# Binding a strand edge and its loops on MK0273

How can a helical binder grip a surface where exposed backbone, charged side chains and small nonpolar patches lie side by side? Each polar group it buries gives up water and needs a new partner. This was the problem posed by a site on the UPF0235 protein MK0273 from Methanopyrus kandleri.

Target sequence: MESPVKEHREGTLIRVRVNPDADTTDLKGVDEWRGVLEVDVAAPPVKGKANRELLEFLGRKLNTTCELVSGEKSREKLVLARDVSVDEVKERLGLR

Starting minibinder, 70 residues: SDQEILKEARRVYYSYINGKDKSIEVIRQTFLDLKNLVSKLSDEEPSDAGDELDYYITFMYLQYIEKLNQ

Predicted complex (target, then binder):
């Protein structure tokens, strides 16, 4: 089983798979086989709208700044959540 | 064009892969060059070109983090 989160000097890296154009923005769970956090995003996948919605959603959940490291043009994204530990991310997102 | 952008991305990525210089400075610059290239792709999201370029960017970032931890 693979974890979607990894320790980083400046916070925690989170591997995310995004489903855009959802009815609500919501955390759907973890795909442990792929090691990705699955997130529905209530925004279209155009002009960076889904990316901004994702980063704002995670930022609110984690009470920190989140930024996109990679995945600008892909549904699979690498997000840096600044100034939070792996354990804090797991607790706040309800991960095991 | 997106195909010309992808061709340049492959050149940049494989220049690193096949090259001998694996310093943190080269890794960082390669990552930044690829980030610049993905920003030039058309607005289509997702796309086959986007998927390939973002794969290279993710790989280079993880290389960078590995070097920082040494």

Every structure and effect on binding described here was computed by predicting and scoring the interface, and none was measured.

In the starting model, binder helix 2 and the following loop lay against target V69 and K73, while helix 3 ran from target S74 to target H8. A script made each variant from the best design so far, the incumbent. Residues belong to the binder unless labelled as the target's.

## The binder loop and the target's G71 to R75 loop

E45D was predicted to be neutral, and the starting design stayed. In the binder loop, E45 had formed a salt bridge with target K73 and a hydrogen bond to the backbone of target G48. The shorter aspartate kept only its contact with target P45. New contacts from L41 and P46 may have compensated.

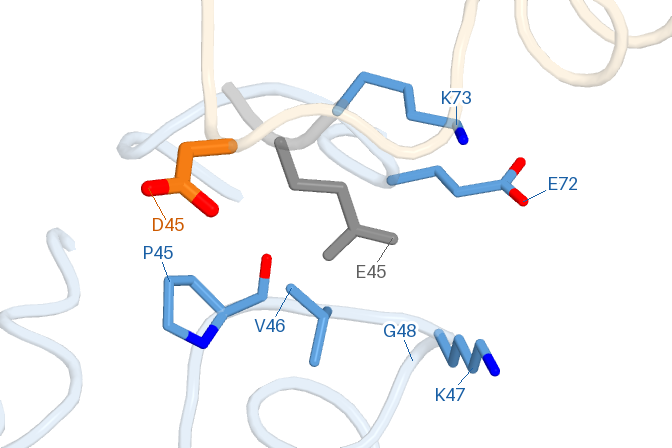
E45D near target P45, G48 and K73, with the old side chain gray, the new one orange and target residues blue. Only one of the repeated predictions is pictured each time, with dashes for its possible hydrogen bonds; the discussion ignores those that don't recur across predictions.

P46Y outperformed the starting design in silico and became the incumbent. The loop proline had only grazed target K73, S74 and R75, whereas tyrosine lay against target P20, P45, S74 and R75. Its larger ring probably covered surface that proline could not reach, and E45 also gained a backbone hydrogen bond with target P45.

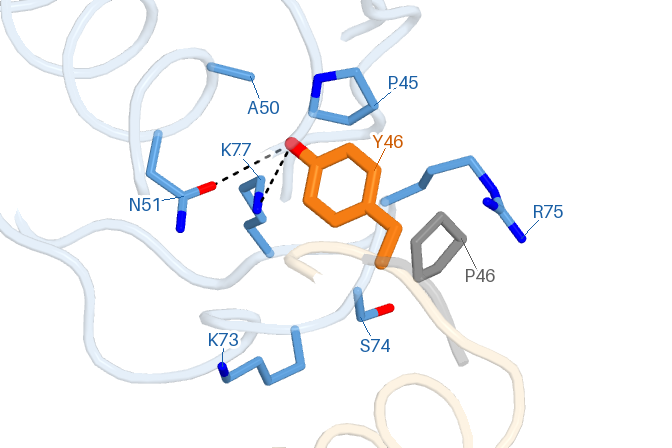
P46Y among target P45, S74, R75 and K77.

D54E, in helix 3, left the score about level and was not kept. Aspartate had hydrogen-bonded to the target backbone from G71 through S74, a typical role for a carboxylate beside a loop. Glutamate preserved most of this and packed more broadly, but brought its charge near target E72, perhaps cancelling any gain.

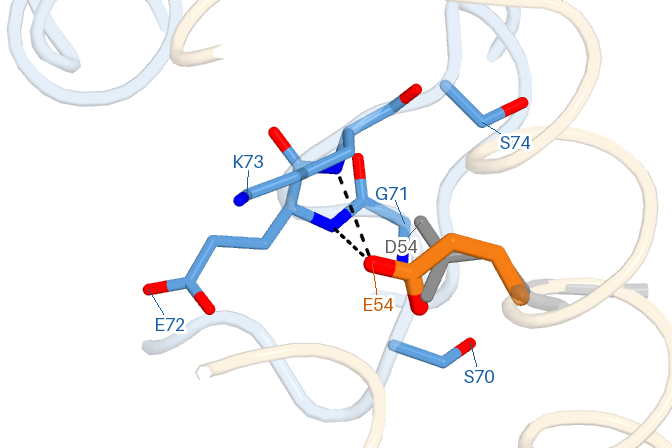
D54E beside target residues S70 to S74.

## Helix 3 along target S70 and S74

E45I/I57N/T58S was predicted to be strongly deleterious. I45 lost the backbone hydrogen bond with target P45, and N57 gave up the isoleucine's packing against target S70. S58 still hydrogen-bonded to that serine. Lost packing may have contributed, but the three mutations were not tested apart.

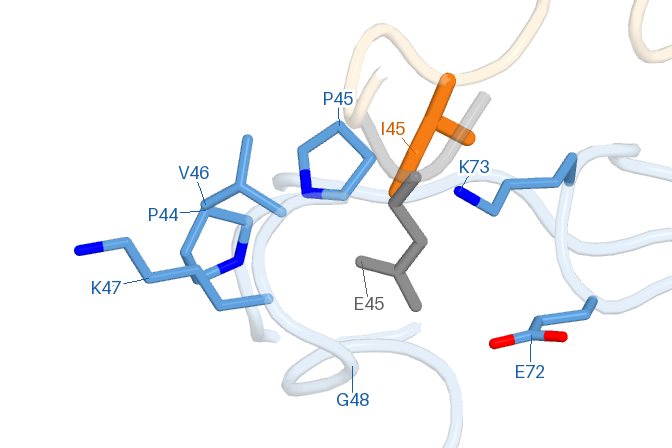
E45I near target P45, V46 and G48.

D51Y/T58H/I65V was far inferior by the score. Tyrosine replaced the hydrogen bond from D51 to target S74 with simple packing, and the smaller V65 scarcely reached target H8. Histidine retained the bond to target S70 and met target L78. Helix 3 may have loosened at both ends.

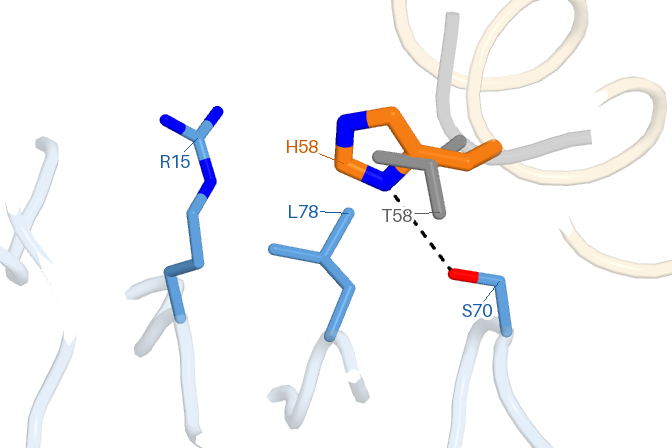
T58H beside target R15, S70 and L78.

G50W was predicted to destabilize the complex greatly. Glycine, early in helix 3, had sat just within reach of target K73 and S74. Tryptophan contacted both, but the binder shifted: V38 and L41 came off target K73, and K35 lost its bond to the backbone of target V69. The original arrangement apparently had no room for an indole.

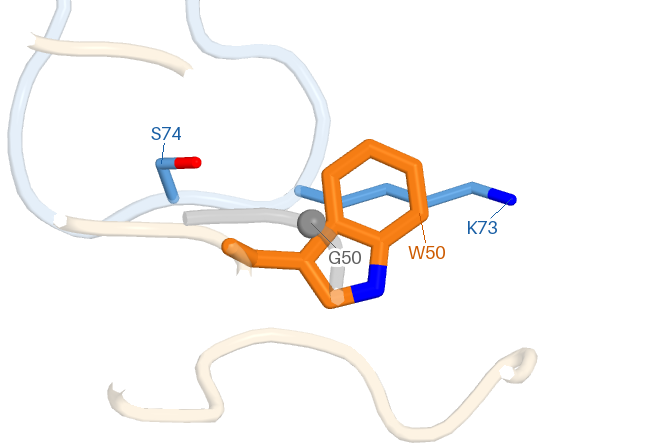
G50W next to target K73 and S74.

## Helix 2, the loop and the strand edge

D21N/F31Y/E44D was predicted to be beneficial, and all three mutations were carried forward. F31, in helix 2, had rested on target V69. Tyrosine hydrogen-bonded to that residue's backbone, while K35 ceased to do so. Position 21 made no lasting contact, and D44 only brushed target P45 and V46. The added hydroxyl is a plausible cause, although no variant isolated it.

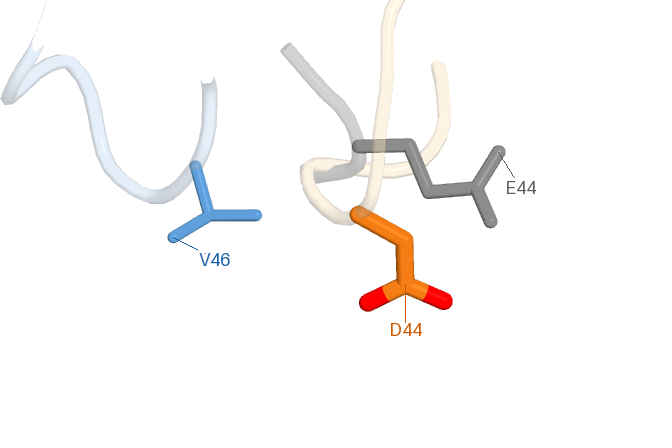
E44D near target V46.

D44K/T58N/L62F underperformed the new incumbent in silico by a wide margin. K44 remained peripheral, N58 kept the hydrogen bond to target S70, and F62 reached target L13 as well as L78. However, D54 lost its bonds to the backbone of target E72 and K73, which may have outweighed the extra nonpolar contact.

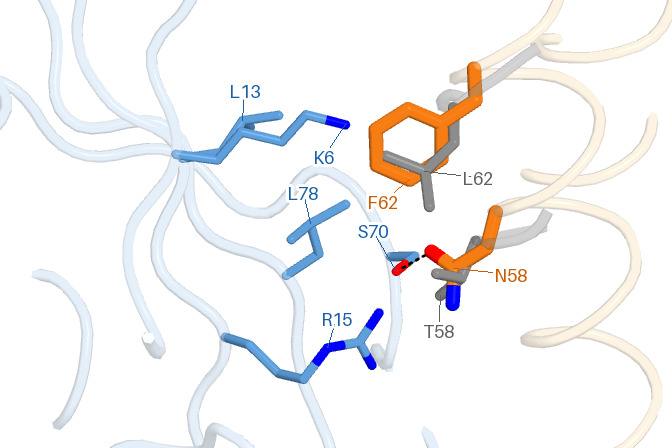
L62F and T58N with target L13, S70 and L78.

L41A/D44E/T58N was expected to be a much weaker binder. L41, in the loop, had packed against target K73 and bonded to it through the backbone, and alanine did neither. E44 stayed marginal and N58 still bonded to target S70. Y46 also lost contacts with target P20, K73 and K77, suggesting a less well seated loop.

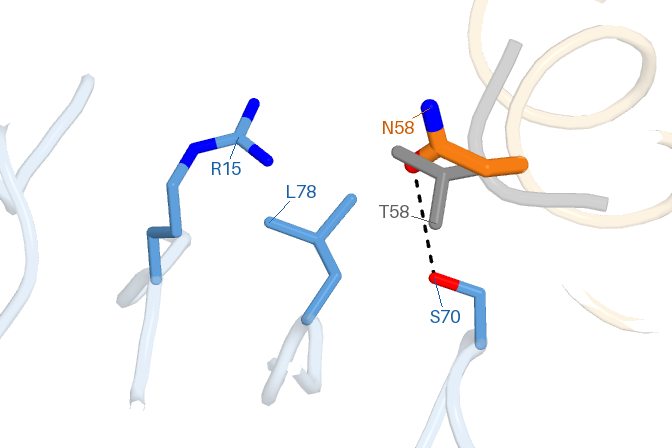
T58N beside target R15, S70 and L78.

## Helix 3 across the target's sheet

D54W/I57E/L68E was predicted to be neutral and was not adopted. Tryptophan exchanged the aspartate's bonds to the loop backbone for a bond to target S70 and packing that extended to target R15 and E76. E57 bonded to the backbone of target G71, and E68 paired with target R9. Together, these contacts seemed able to replace the aspartate's network.

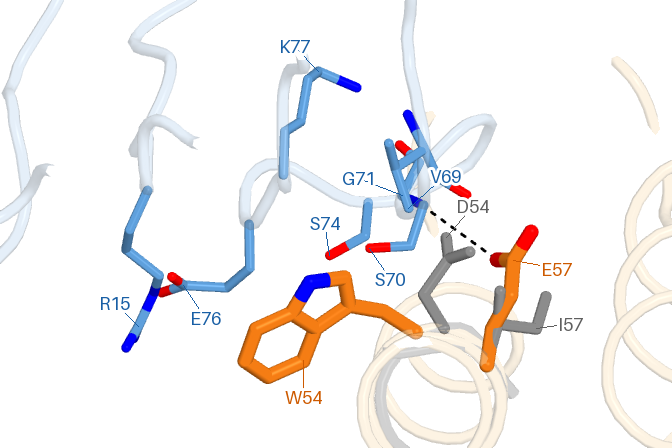
D54W and I57E with target R15, S70, G71 and E76.

S1D/D54Y/L62M was inferior by the score. Position 1 stayed out of the interface. Y54 lay along target S70 to S74 without the aspartate's bonds to the backbone, and methionine contacted target K6 where leucine had met target L78. Y31 also lost its bond to target V69. The new packing presumably did not repay these losses.

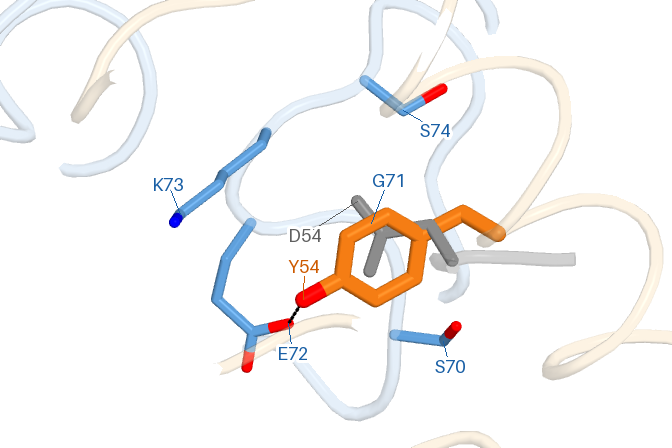
D54Y alongside target residues S70 to S74.

D54Y/T58N/L62F was predicted to stabilize the complex and became the incumbent. The binder settled into a different position. Y54 rested on target G71 and S74, while N58 kept the bond to target S70 and added another to the backbone of target E76. Where leucine had touched target L78, F62 spread across target P4, V5, K6, L13, R15 and L78. Helix 2 gave up contacts made by Y31 and V38.

Each of these mutations had already appeared in a variant that scored lower, so their value apparently depended on context. One reading is that releasing the aspartate's hold on the target loop let helix 3 move to where the amide and the phenyl ring both fitted.

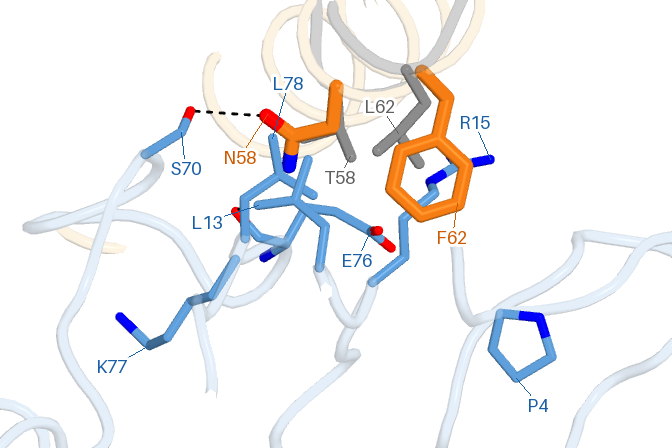
L62F and T58N with target P4, L13, R15, S70, E76 and L78, the old binder superimposed on the new pose.

Y55Q underperformed this incumbent in silico. Tyrosine had lain against target R15, R34 and E76, with a backbone hydrogen bond to the first. Glutamine bonded to target R34 but left target R15, and the salt bridge from D51 to target R17 disappeared. Aromatic rings pack well against arginine, which may explain the preference.

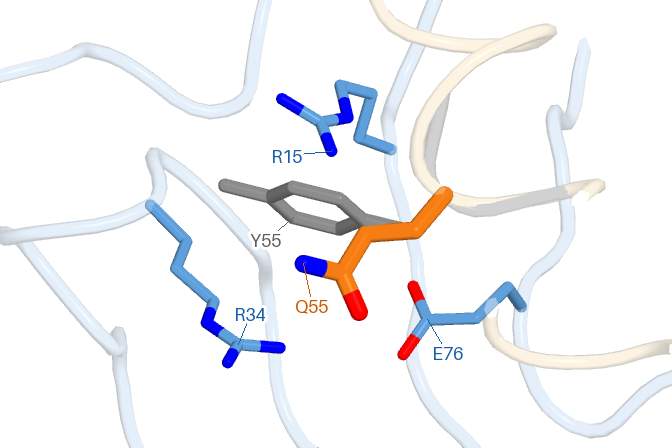
Y55Q among target R15, R34 and E76.

Y54N/Y55W/E66D was predicted to be highly deleterious. N54 found hydrogen bonds to target S70 and the nearby backbone, but the binder moved and W55 had no stable partner. The shorter D66 lost the salt bridge to target K6. Renewed bonds from helix 2 to target V69 were evidently too little to compensate.

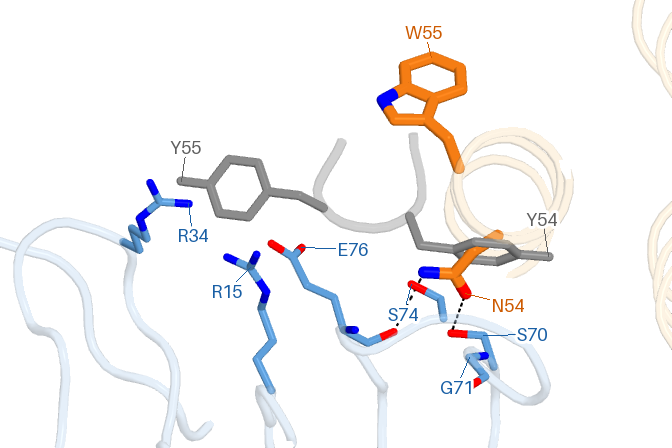
Y54N and Y55W with target R15, R34, S70, G71 and E76.

N58Q/Y61N/F62L was far inferior by the score. The binder could not be placed reliably, so its new contacts cannot be described. The mutations altered the amide at 58 and removed both rings that had covered target L13 and L78. This cluster probably mattered as a whole, though each residue's share is unknown.

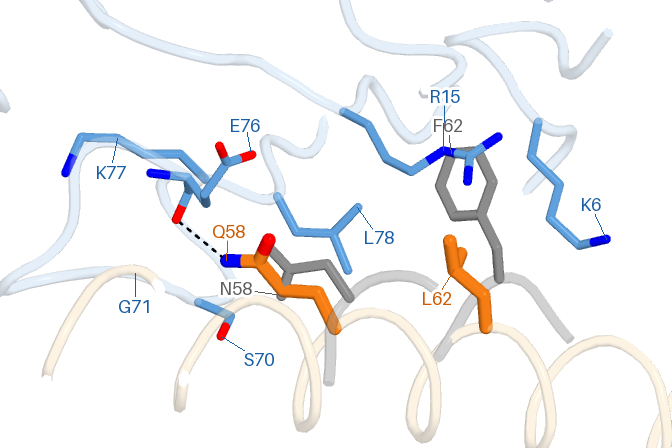
F62L and N58Q with target K6, R15, S70, E76 and L78.

F62W was about equal by the score, so phenylalanine stayed. Tryptophan covered the same patch and also reached target I14, while salt bridges to target R17, R75 and K73 were lost elsewhere. The patch seemed to accept a larger ring without net benefit.

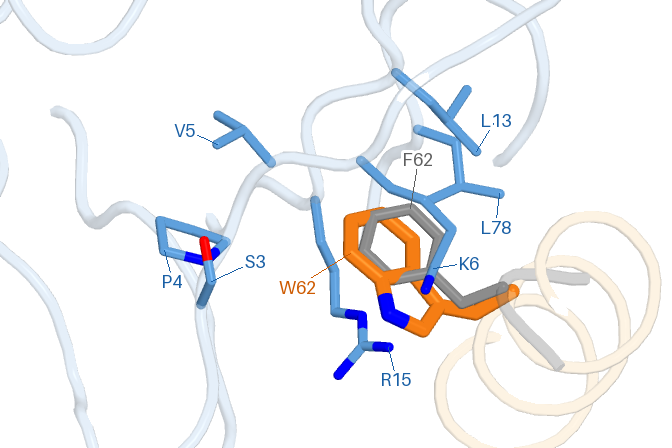
F62W against target P4, V5, K6, L13, R15 and L78.

## The two ends of helix 3

G50R/Y54D/M60F was expected to be a weaker binder. Arginine placed a positive charge beside target K73, and F60 had no lasting contact. The restored D54 bonded to target S74 but did not recover its earlier network with the backbone. Charge repulsion and the missing ring at 54 are both possible causes.

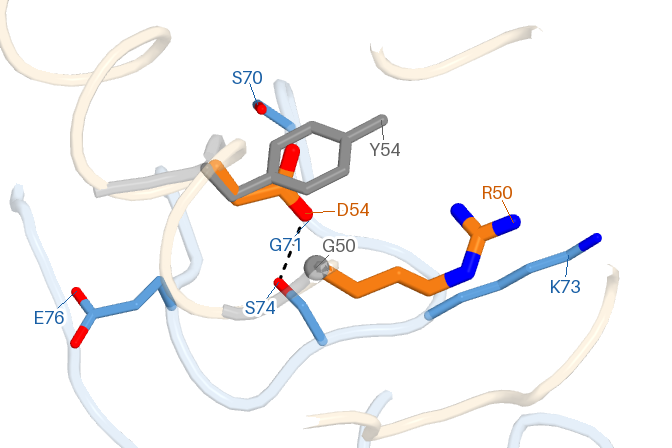
Y54D and G50R near target G71, K73 and S74.

I65R was predicted to destabilize the complex severely. Isoleucine had packed against target K6 and L13. Arginine kept the latter contact and bonded to the backbone of target E7, but at the far end of the interface E45 and Y46 lost bonds to target K73. A long, charged side chain may have disturbed the seating of the whole helix.

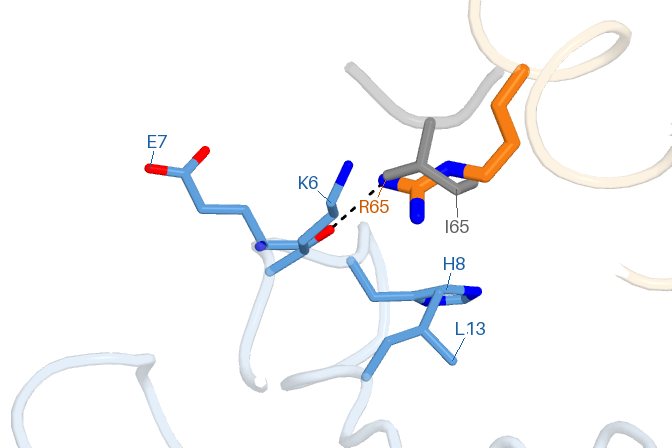
I65R beside target K6, E7, H8 and L13.

## The whole interface

The best design came from the D54Y/T58N/L62F variant and carried D21N/F31Y/E44D/P46Y/D54Y/T58N/L62F in all. It was far superior to the start by the score, and its interface was predicted with confidence.

Final sequence: SDQEILKEARRVYYSYINGKNKSIEVIRQTYLDLKNLVSKLSDDEYSDAGDELYYYINFMYFQYIEKLNQ

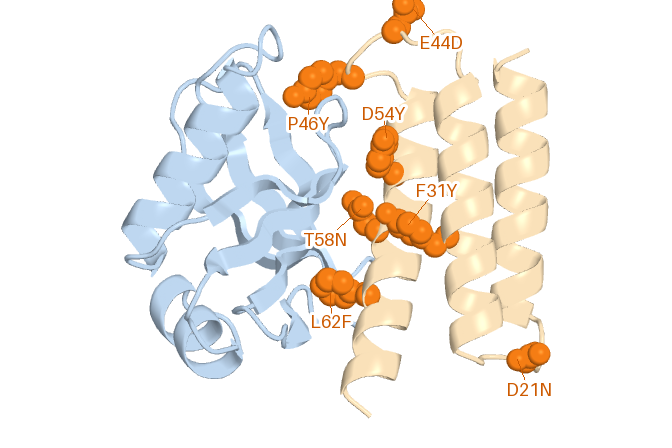
The final complex, with the target pale blue, the binder pale orange and side chains that differ from the start as orange spheres.

The predictions favored an interface carried by helix 3 and the loop before it. Tyrosine at 46, against target P45 and the target's K73 to R75 stretch, was the only gain traced to a single mutation. Tyrosine was also preferred to glutamine at 55, beside target R15 and R34. Over target L13 and L78, the models favored a largely nonpolar cover of Y61, phenylalanine or tryptophan at 62, and I65. Y54 and the hydrogen-bonding amide N58 were favored in combination with F62, so the three are best treated as a set.

Around this core, acidic side chains met the target's positive charges: E45 with target K73, D48 with target R75, D51 with target R17 and R75, and E66 with target K6. Some of these pairs could be lost at little net predicted cost.

The predictions argued against bulk at 50, arginine at 65 and, less directly, removing the rings at 61 and 62. They favored side chains that fitted the pose as a whole, since a new local hydrogen bond often came with losses elsewhere.